The target was a DUF2750 domain-containing protein from Flavobacteriales. Its binding site combined two helical stretches with neighbouring loops, and the starting design was a minibinder of 83 residues.

Target sequence: MFQDSITLKNRHQKFIKTVSENGIVYGLKSKNGFATSSSTQFEDDDGNPIGMICFWAEKVRAKSCAKDEWKKYNVTEIPLAEFMENWCVGMANDGLLIGTQFDQNLFGHEIEPLDLILELTSELKSIGKDLNFRKFNGIADLEKQVKESKN

Starting binder sequence: MTEEELKELMKQVKENNEKALDLKREFEKNGVKPEDNPVPAVYGRMLMQIMDQVDMADFAGEISPEAAKEAKALIAKSYEAIQ

The predicted pose of the binder on its target:
Amino acid sequence: MFQDSITLKNRHQKFIKTVSENGIVYGLKSKNGFATSSSTQFEDDDGNPIGMICFWAEKVRAKSCAKDEWKKYNVTEIPLAEFMENWCVGMANDGLLIGTQFDQNLFGHEIEPLDLILELTSELKSIGKDLNFRKFNGIADLEKQVKESKN
Amino acid sequence: MTEEELKELMKQVKENNEKALDLKREFEKNGVKPEDNPVPAVYGRMLMQIMDQVDMADFAGEISPEAAKEAKALIAKSYEAIQ
């Protein structure tokens, strides 16, 4: 439905603002790793749905998805710096997508990890925040390297 | 949605929380197992939809960020209570 598409984009924008303000991202983790899904919108070069890992800005949104096949997963906090430099960069290298703010019917926003990094660095700059990374000298350095890799 | 409409919506959430808890307990009294009780799933879904409405109003500038944060805190508490 058209209304649902606007809602998903609004949820994604709230993800960006909320995680930038709070410094925390939520995921669903078991002892065997994080919950995975497949894109409904994007395919790889072989015509297979691209793999995806979902993340949330609010604990309760993540928890609302921990049912059915995801019932064994627990809500897990990830620091924003770790999310950006390890998860987003690593998922980009693995060719995975990120799902943000998915609901219990598994509707949500799908985004490439490097594009998500750029949305986050933009928001962090706009609110006057920086982050301590192990591999980068602040968000400006991470942003620069991501932009260079996409060209 | 206006801030006046948000206040009425949150009042309705508080009233519906009690009705949902009562209904959940009625299923329990009738021997329905927790995994078969429909109330946590159905009401939980309604609460997440209300959270989406709040976020949309906040993004559109129709309510203050502070009002949105307060409303989302109530919705989150309501969700935990019905599970």
């Amino acid at each position: 439905m058209f209304q649902d598409s606007i809602t998903l984009k609004n949820r994604h924008q709230k993800f960006i603002k909320t995680v930038s303000e709070n410094g925390i991202v939520y995921g669903l983790k078991s002892k065997n790793g994080f919950a995975t899904s497949s894109s409904t919108q994007f395919e790889d070069d072989d015509g297979n749905p691209i793999g995806m890992i979902c993340f949330w800005a609010e604990k309760v949104r993540a928890k609302s998805c921990a049912k059915d096949e995801w019932k064994k997963y627990n809500v897990t906090e990830i620091p924003l710096a770790e999310f950006m430099e390890n998860w987003c960069v690593g998922m980009a290298n693995d060719g995975l997508l990120i799902g943000t703010q998915f609901d219990q019917n598994l509707f949500g926003h799908e985004i490439e990890p490097l594009d998500l990094i750029l949305e986050l660095t933009s928001e962090l700059k706009s609110i006057g925040k920086d982050l301590n990374f192990r591999k980068f000298n602040g968000i400006a350095d991470l942003e620069k390297q991501v932009k260079e890799s996409k060209n | 949605m206006t801030e006046e409409e948000l206040k009425e919506l949150m009042k309705q959430v508080k009233e519906n929380n009690e009705k949902a808890l009562d209904l959940k307990r009625e299923f329990e009294k009738n021997g329905v197992k927790p995994e078969d009780n429909p109330v946590p799933a159905v009401y939980g879904r309604m609460l997440m939809q209300i959270m989406d409405q709040v976020d949309m109003a906040d993004f559109a500038g129709e309510i203050s960020p502070e009002a949105a944060k307060e409303a989302k805190a109530l919705i989150a508490k309501s969700y935990e209570a019905i599970q």

On the target, one stretch presented T7, N10, R11, Q13, K14 and K17, and the other V60, R61, K63 and S64, while the loops supplied M1, Q3, E58, D103 and Q104. The binder faced this largely basic surface with its second and third helices. All structures and binding effects described here were computed estimates that still require experimental testing. Every swap was made in the binder and compared with the baseline, the best design at that point.

## Trial 1: M48Q, D55E and A76S

Against the target, M48Q, D55E and A76S made for a much worse predicted binder, with no reliable pose. In the baseline, M48 and A76 both lay against target V60, and D55 paired with target R61. Polar replacements may have suited the valine poorly, although the three effects could not be separated.

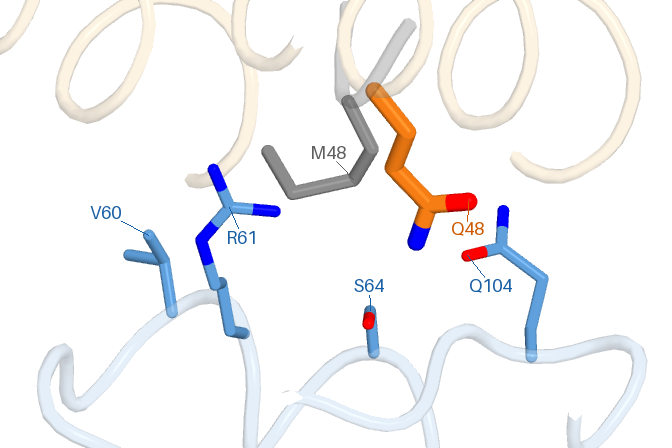
M48Q laid onto the earlier pose near target V60, R61 and S64, with the old side chain gray, the new one orange and target residues blue. Dashes in these pictures mark polar contacts in a single prediction; the text follows the consensus of the predictions, so the two can differ.

## Trial 2: R45F

Once R45F was made, the modelled interaction was strengthened. This helix 2 arginine had touched target Q104 but sat near the like-charged target K67. Phenylalanine kept the Q104 contact and added target M1, so relief of repulsion and extra nonpolar packing probably both helped. The variant became the baseline.

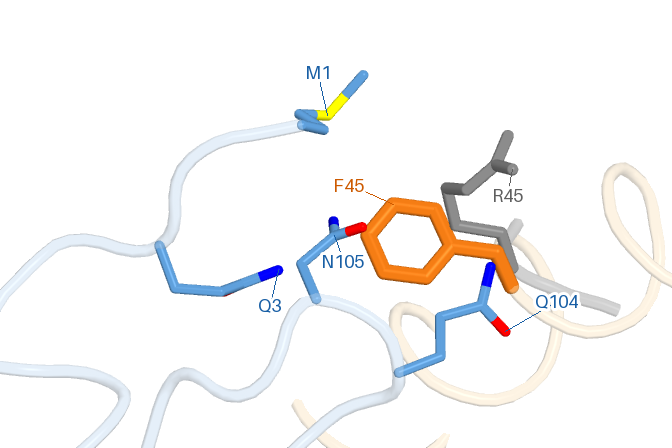
R45F beside target M1, Q3, Q104 and N105.

## Trial 3: M51L

M51L impaired predicted binding and was not kept. The helix 2 methionine had reached target E58 and R61, whereas the shorter, branched leucine met only R61. Binder E80 also lost contact with target V60, suggesting slightly looser packing nearby.

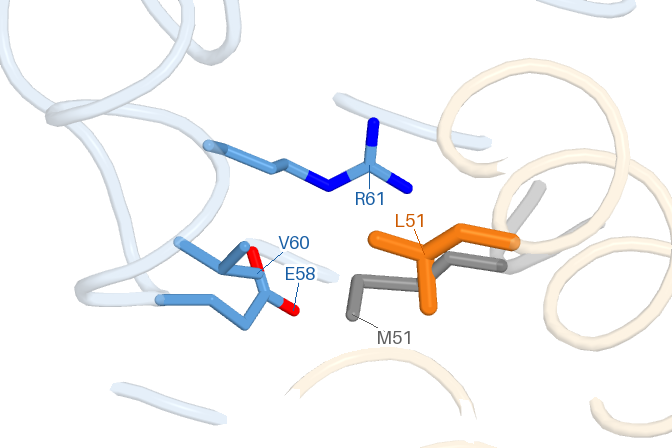
M51L beside target E58, V60 and R61.

## Trial 4: Y79Q

The Y79Q variant was predicted to engage the target far less strongly than the baseline did. The tyrosine on helix 3 had covered target V60, K63 and S64, but glutamine yielded no dependable pose. A small polar amide presumably could not replace the broad face of the ring.

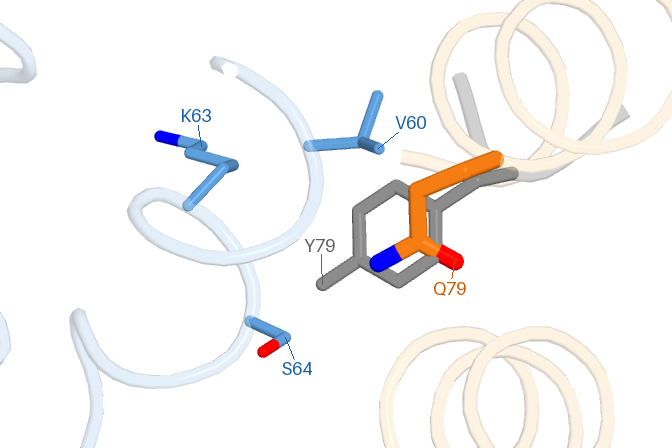
Y79Q beside target V60, K63 and S64.

## Trial 5: F45R, A76V and E80K

For F45R, A76V and E80K, the computed verdict was a large loss, and the binder could not be placed with confidence. The set undid the earlier gain at position 45 and altered both A76 and E80, which touched target V60. Crowding by valine or repulsion between the new lysine and target K63 may have added to the cost.

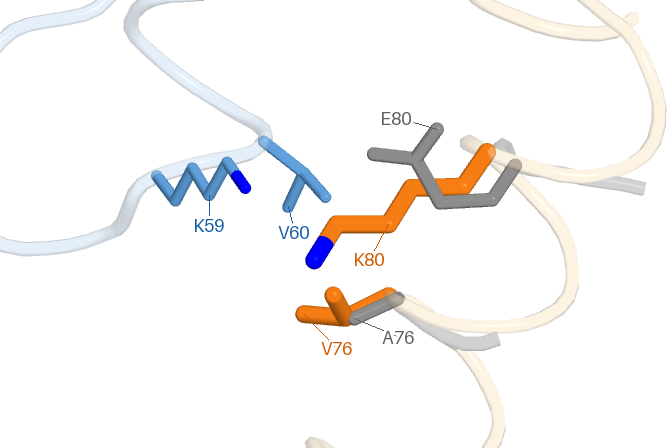
E80K and A76V laid onto the earlier pose near target K59 and V60.

## Trial 6: D52Y

As a result of D52Y, much predicted affinity was lost. This helix 2 aspartate had rested against target T7 and R11 and formed salt bridges with R11 and R61. A bulky, neutral tyrosine could supply neither bridge, which probably explained why no credible pose emerged.

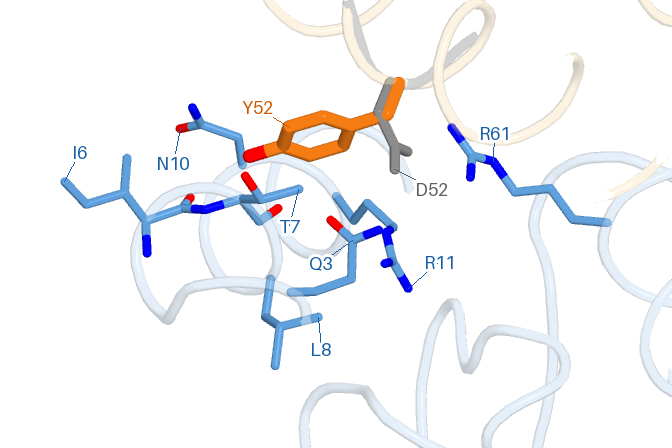
D52Y laid onto the earlier pose near target T7, N10, R11 and R61.

## Trial 7: D52E, M56Q and A76Y

D52E, M56Q and A76Y together made for a far poorer binder in the model, which left the pose uncertain. Glutamate kept the charge but lengthened the link to the target arginines, glutamine replaced a methionine touching target N10, and tyrosine added bulk beside target V60. Poor fit was plausible, but no single swap could be blamed.

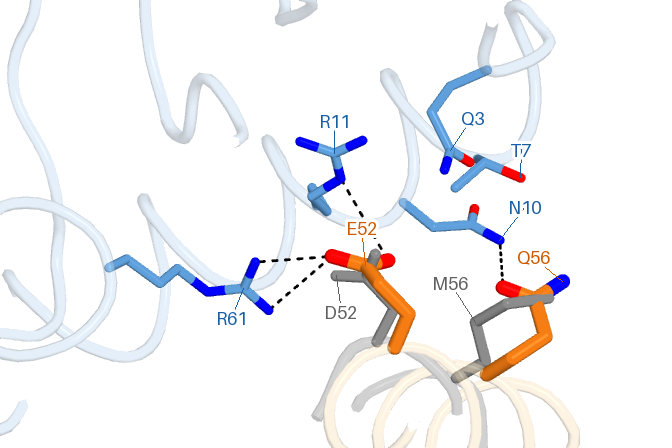
D52E and M56Q beside target T7, N10, R11 and R61.

## Trial 8: F45Y, D58V and E80W

With F45Y, D58V and E80W in place, the predicted interaction was severely undermined, and no trustworthy pose remained. Valine removed the acid that had paired with target K14, tryptophan enlarged a contact with target V60, and tyrosine added a hydroxyl near target M1 and Q104. Shedding two acids opposite a basic surface was a likely contributor.

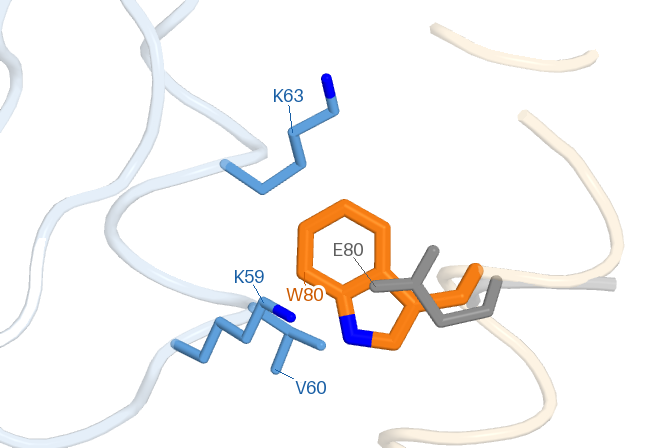
E80W laid onto the earlier pose near target K59, V60 and K63.

## Trial 9: A41F, Q49E and M51I

A41F, Q49E and M51I sharply impaired modelled binding, leaving the placement unresolved. On helix 2, A41 had only grazed target Q104, and Q49 target M1 and Q3, while M51 lay against target E58 and R61. Added bulk, a new charge or isoleucine's lower helix propensity could each have mattered.

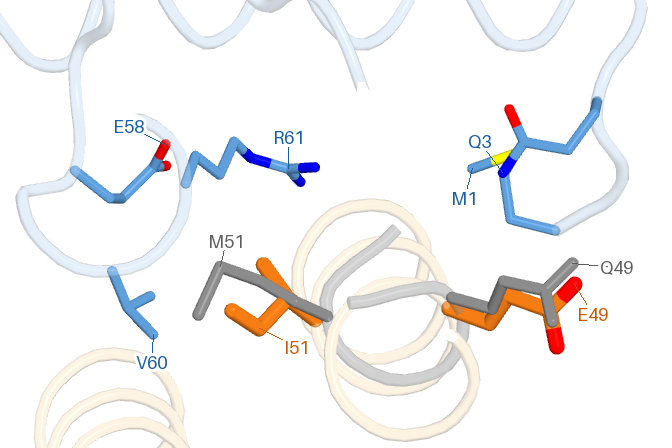
M51I and Q49E beside target M1, Q3, E58 and R61.

## Trial 10: M48E

The M48E variant was expected to engage the target much more weakly than the baseline, and it had no convincing pose. The helix 2 methionine had fitted against target V60, R61 and S64. Despite the nearby arginine, an acid did not substitute, suggesting that this position depended on nonpolar packing.

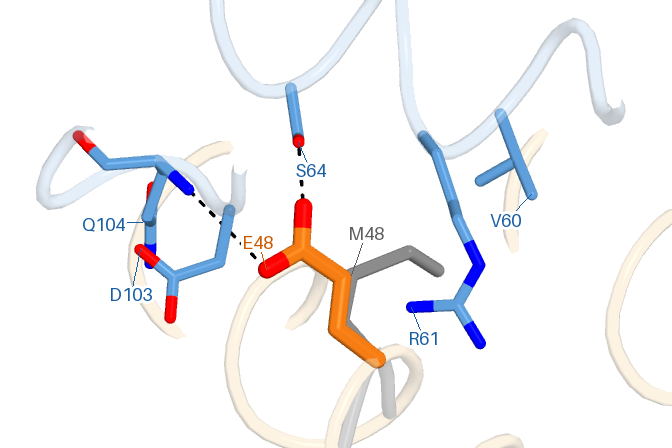
M48E beside target V60, R61, S64 and Q104.

## Trial 11: D55E, M56I and E80D

The computed verdict on D55E, M56I and E80D was a heavy loss. Binder E55 kept its contacts with target K14 and R61, I56 still touched target N10, and D80 exchanged contact with target V60 for a salt bridge to K63. However, binder M48 lost target R61 and S64, and M51 moved from target E58 toward V60. Disturbed central packing may have outweighed the salt bridges.

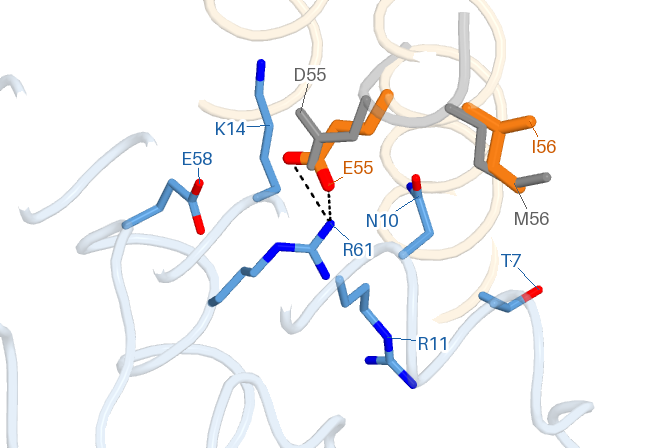
D55E and M56I beside target N10, K14, E58 and R61.

## Trial 12: L21I, M51L and E80K

Following L21I, M51L and E80K, predicted affinity fell steeply. Binder position 21, on helix 1, made no lasting target contact either way. L51 now met target I6 and N10 instead of E58 and R61, and K80 left target V60 to brush F2. Binder M48, F59 and K72 also lost contacts, indicating that the whole binder had shifted.

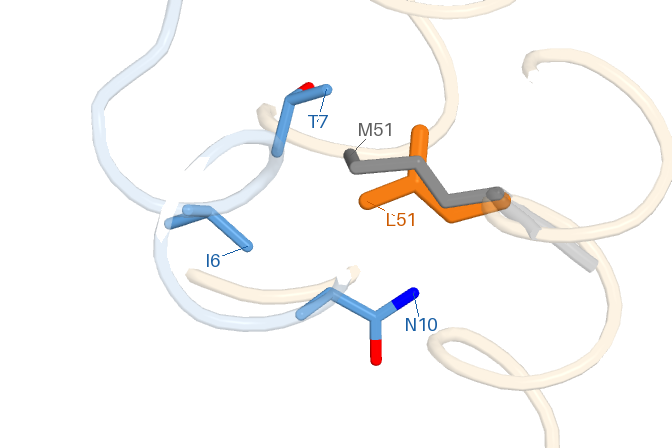
M51L near target I6, T7 and N10, with the old binder laid onto the new pose.

## Trial 13: F45L, Q49K and D52Q

F45L, Q49K and D52Q gave a much weaker predicted binder with no settled pose. Leucine removed the ring beside target M1 and Q104, lysine added positive charge near target M1 and Q3, and glutamine neutralised the partner of target R11 and R61. The last change echoed D52Y, although it was not isolated here.

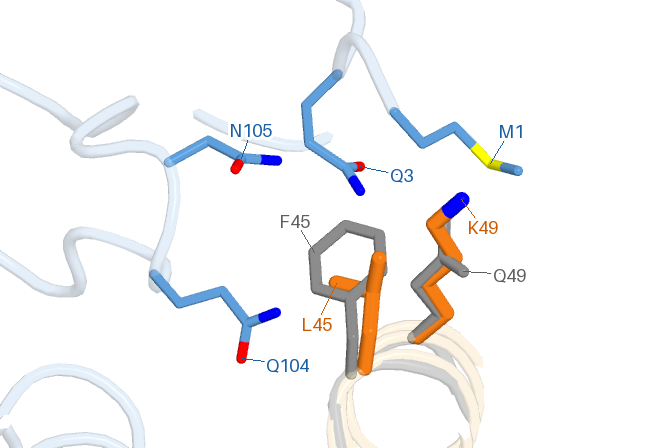
F45L and Q49K laid onto the earlier pose near target M1, Q3 and Q104.

## Trial 14: Y79F

Once Y79F was introduced, the computed interaction grew stronger, and the variant became the baseline. Phenylalanine retained contact with target V60, K63 and S64, so the hydroxyl appeared dispensable. Elsewhere, the backbone of binder A41 gained a hydrogen bond to target Q104, and F45 traded target M1 for D103, consistent with a small reseating.

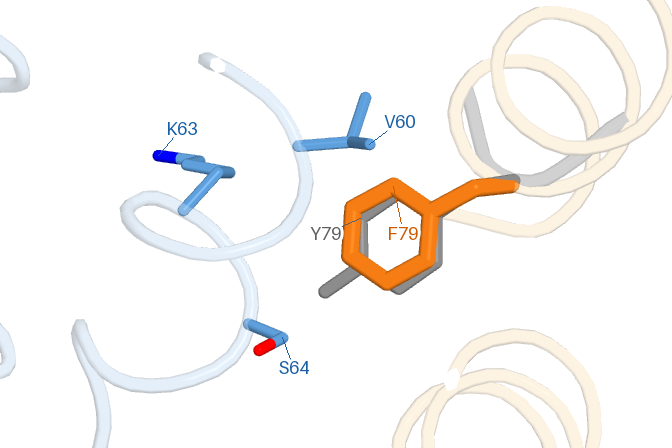
Y79F beside target V60, K63 and S64.

## Trial 15: F59L, K72L and E80D

F59L, K72L and E80D improved predicted binding and were carried forward together. On helix 2, L59 added target N10 and K14 to the phenylalanine's contacts with Q13 and K17. On helix 3, L72 gave up a salt bridge to target E58 but removed a positive charge near target K14, while D80, like E80, scarcely reached target V60. Binder K69 gained a salt bridge to target E21, and F45 lost target D103. Better fit and less repulsion may have shared the credit.

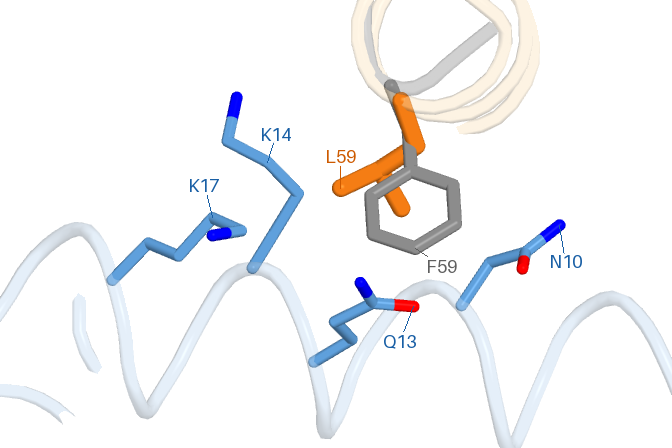
F59L beside target N10, Q13, K14 and K17.

## Trial 16: M51L, M56Q and A60N

The variant with M51L, M56Q and A60N engaged the target more strongly in the model and replaced the baseline. L51 again lost target E58 and kept R61, Q56 only skimmed target N10, and binder N60 made no persistent contact. These contacts did not explain the gain. However, binder L72 now touched target E58 and D80 paired with target K63, perhaps offsetting the cost M51L had shown alone.

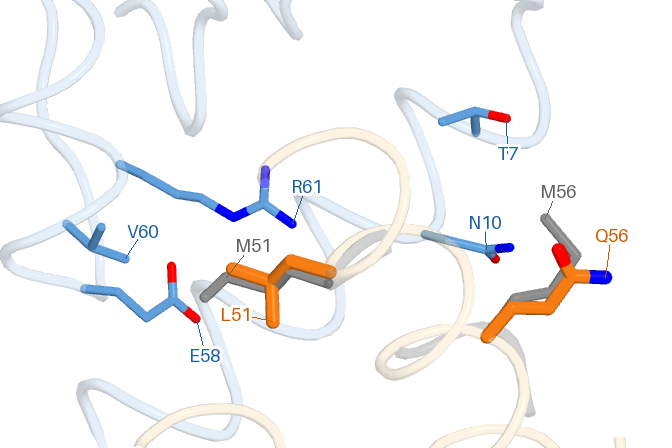
M51L and M56Q beside target N10, E58, V60 and R61.

## Trial 17: F79R

For F79R, the predicted verdict was a loss. Arginine still touched target V60 and S64 but no longer K63, and binder A41 lost its hydrogen bond to target Q104. A flexible cation next to a lysine probably fitted less well than the neutral ring.

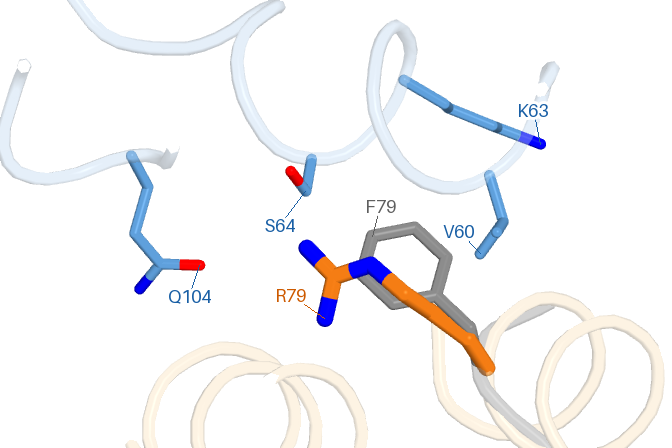
F79R beside target V60, K63, S64 and Q104.

## Trial 18: M48K

As a result of M48K, expected affinity dropped greatly, and no reliable pose was found. Lysine put a positive charge where methionine had nestled against target V60, R61 and S64. Since glutamate had fared similarly, the cause was probably a charge of either sign in this packed position.

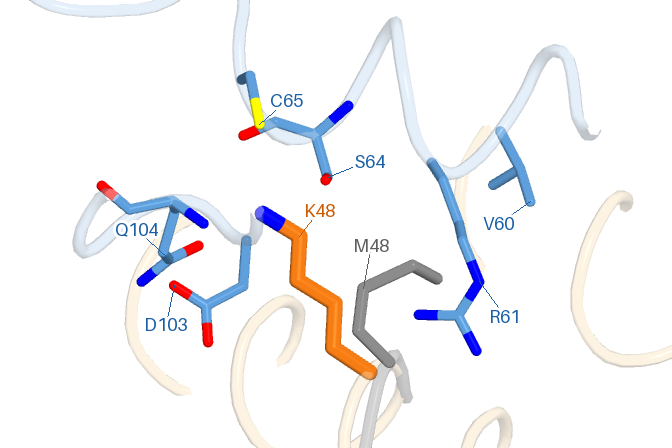
M48K laid onto the earlier pose near target V60, R61, S64 and Q104.

## The design and its target

The best design came from trial 16 and carried R45F, M51L, M56Q, F59L, A60N, K72L, Y79F and E80D. It was predicted to bind far better than the starting design, with a confidently modelled interface.

Final binder sequence: MTEEELKELMKQVKENNEKALDLKREFEKNGVKPEDNPVPAVYGFMLMQILDQVDQADLNGEISPEAAKEALALIAKSFDAIQ

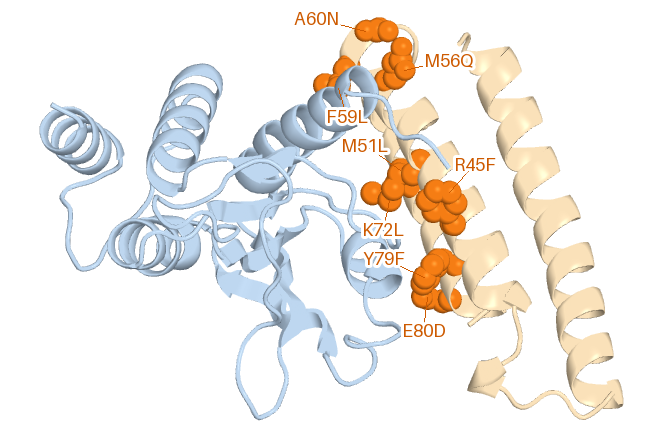
The final complex, with the target pale blue, the binder pale orange and side chains that differ from the start as orange spheres.

The predictions favoured nonpolar packing around target V60, with methionine at binder position 48 and phenylalanine at 79, and a second phenylalanine at 45 against target M1 and Q104. They also favoured acids opposite the target's basic residues: binder D52 paired with R11 and R61, D55 with K14 and R61, and D58 with K14. Of these acids, only D52 was tested alone. Alanine at 76 was never bettered, while leucines at 51, 59 and 72 and aspartate at 80 were supported only in combination.

The predictions argued against charge at 48, glutamine or arginine at 79, arginine at 45 and loss of the acid at 52. Less certainly, they disfavoured lengthening the aspartates at 52 and 55, enlarging 76 or placing lysine at 80. Overall, they favoured a binder that set short acidic side chains beside uncharged, closely fitting ones and kept positive charge away from the target's lysines and arginines.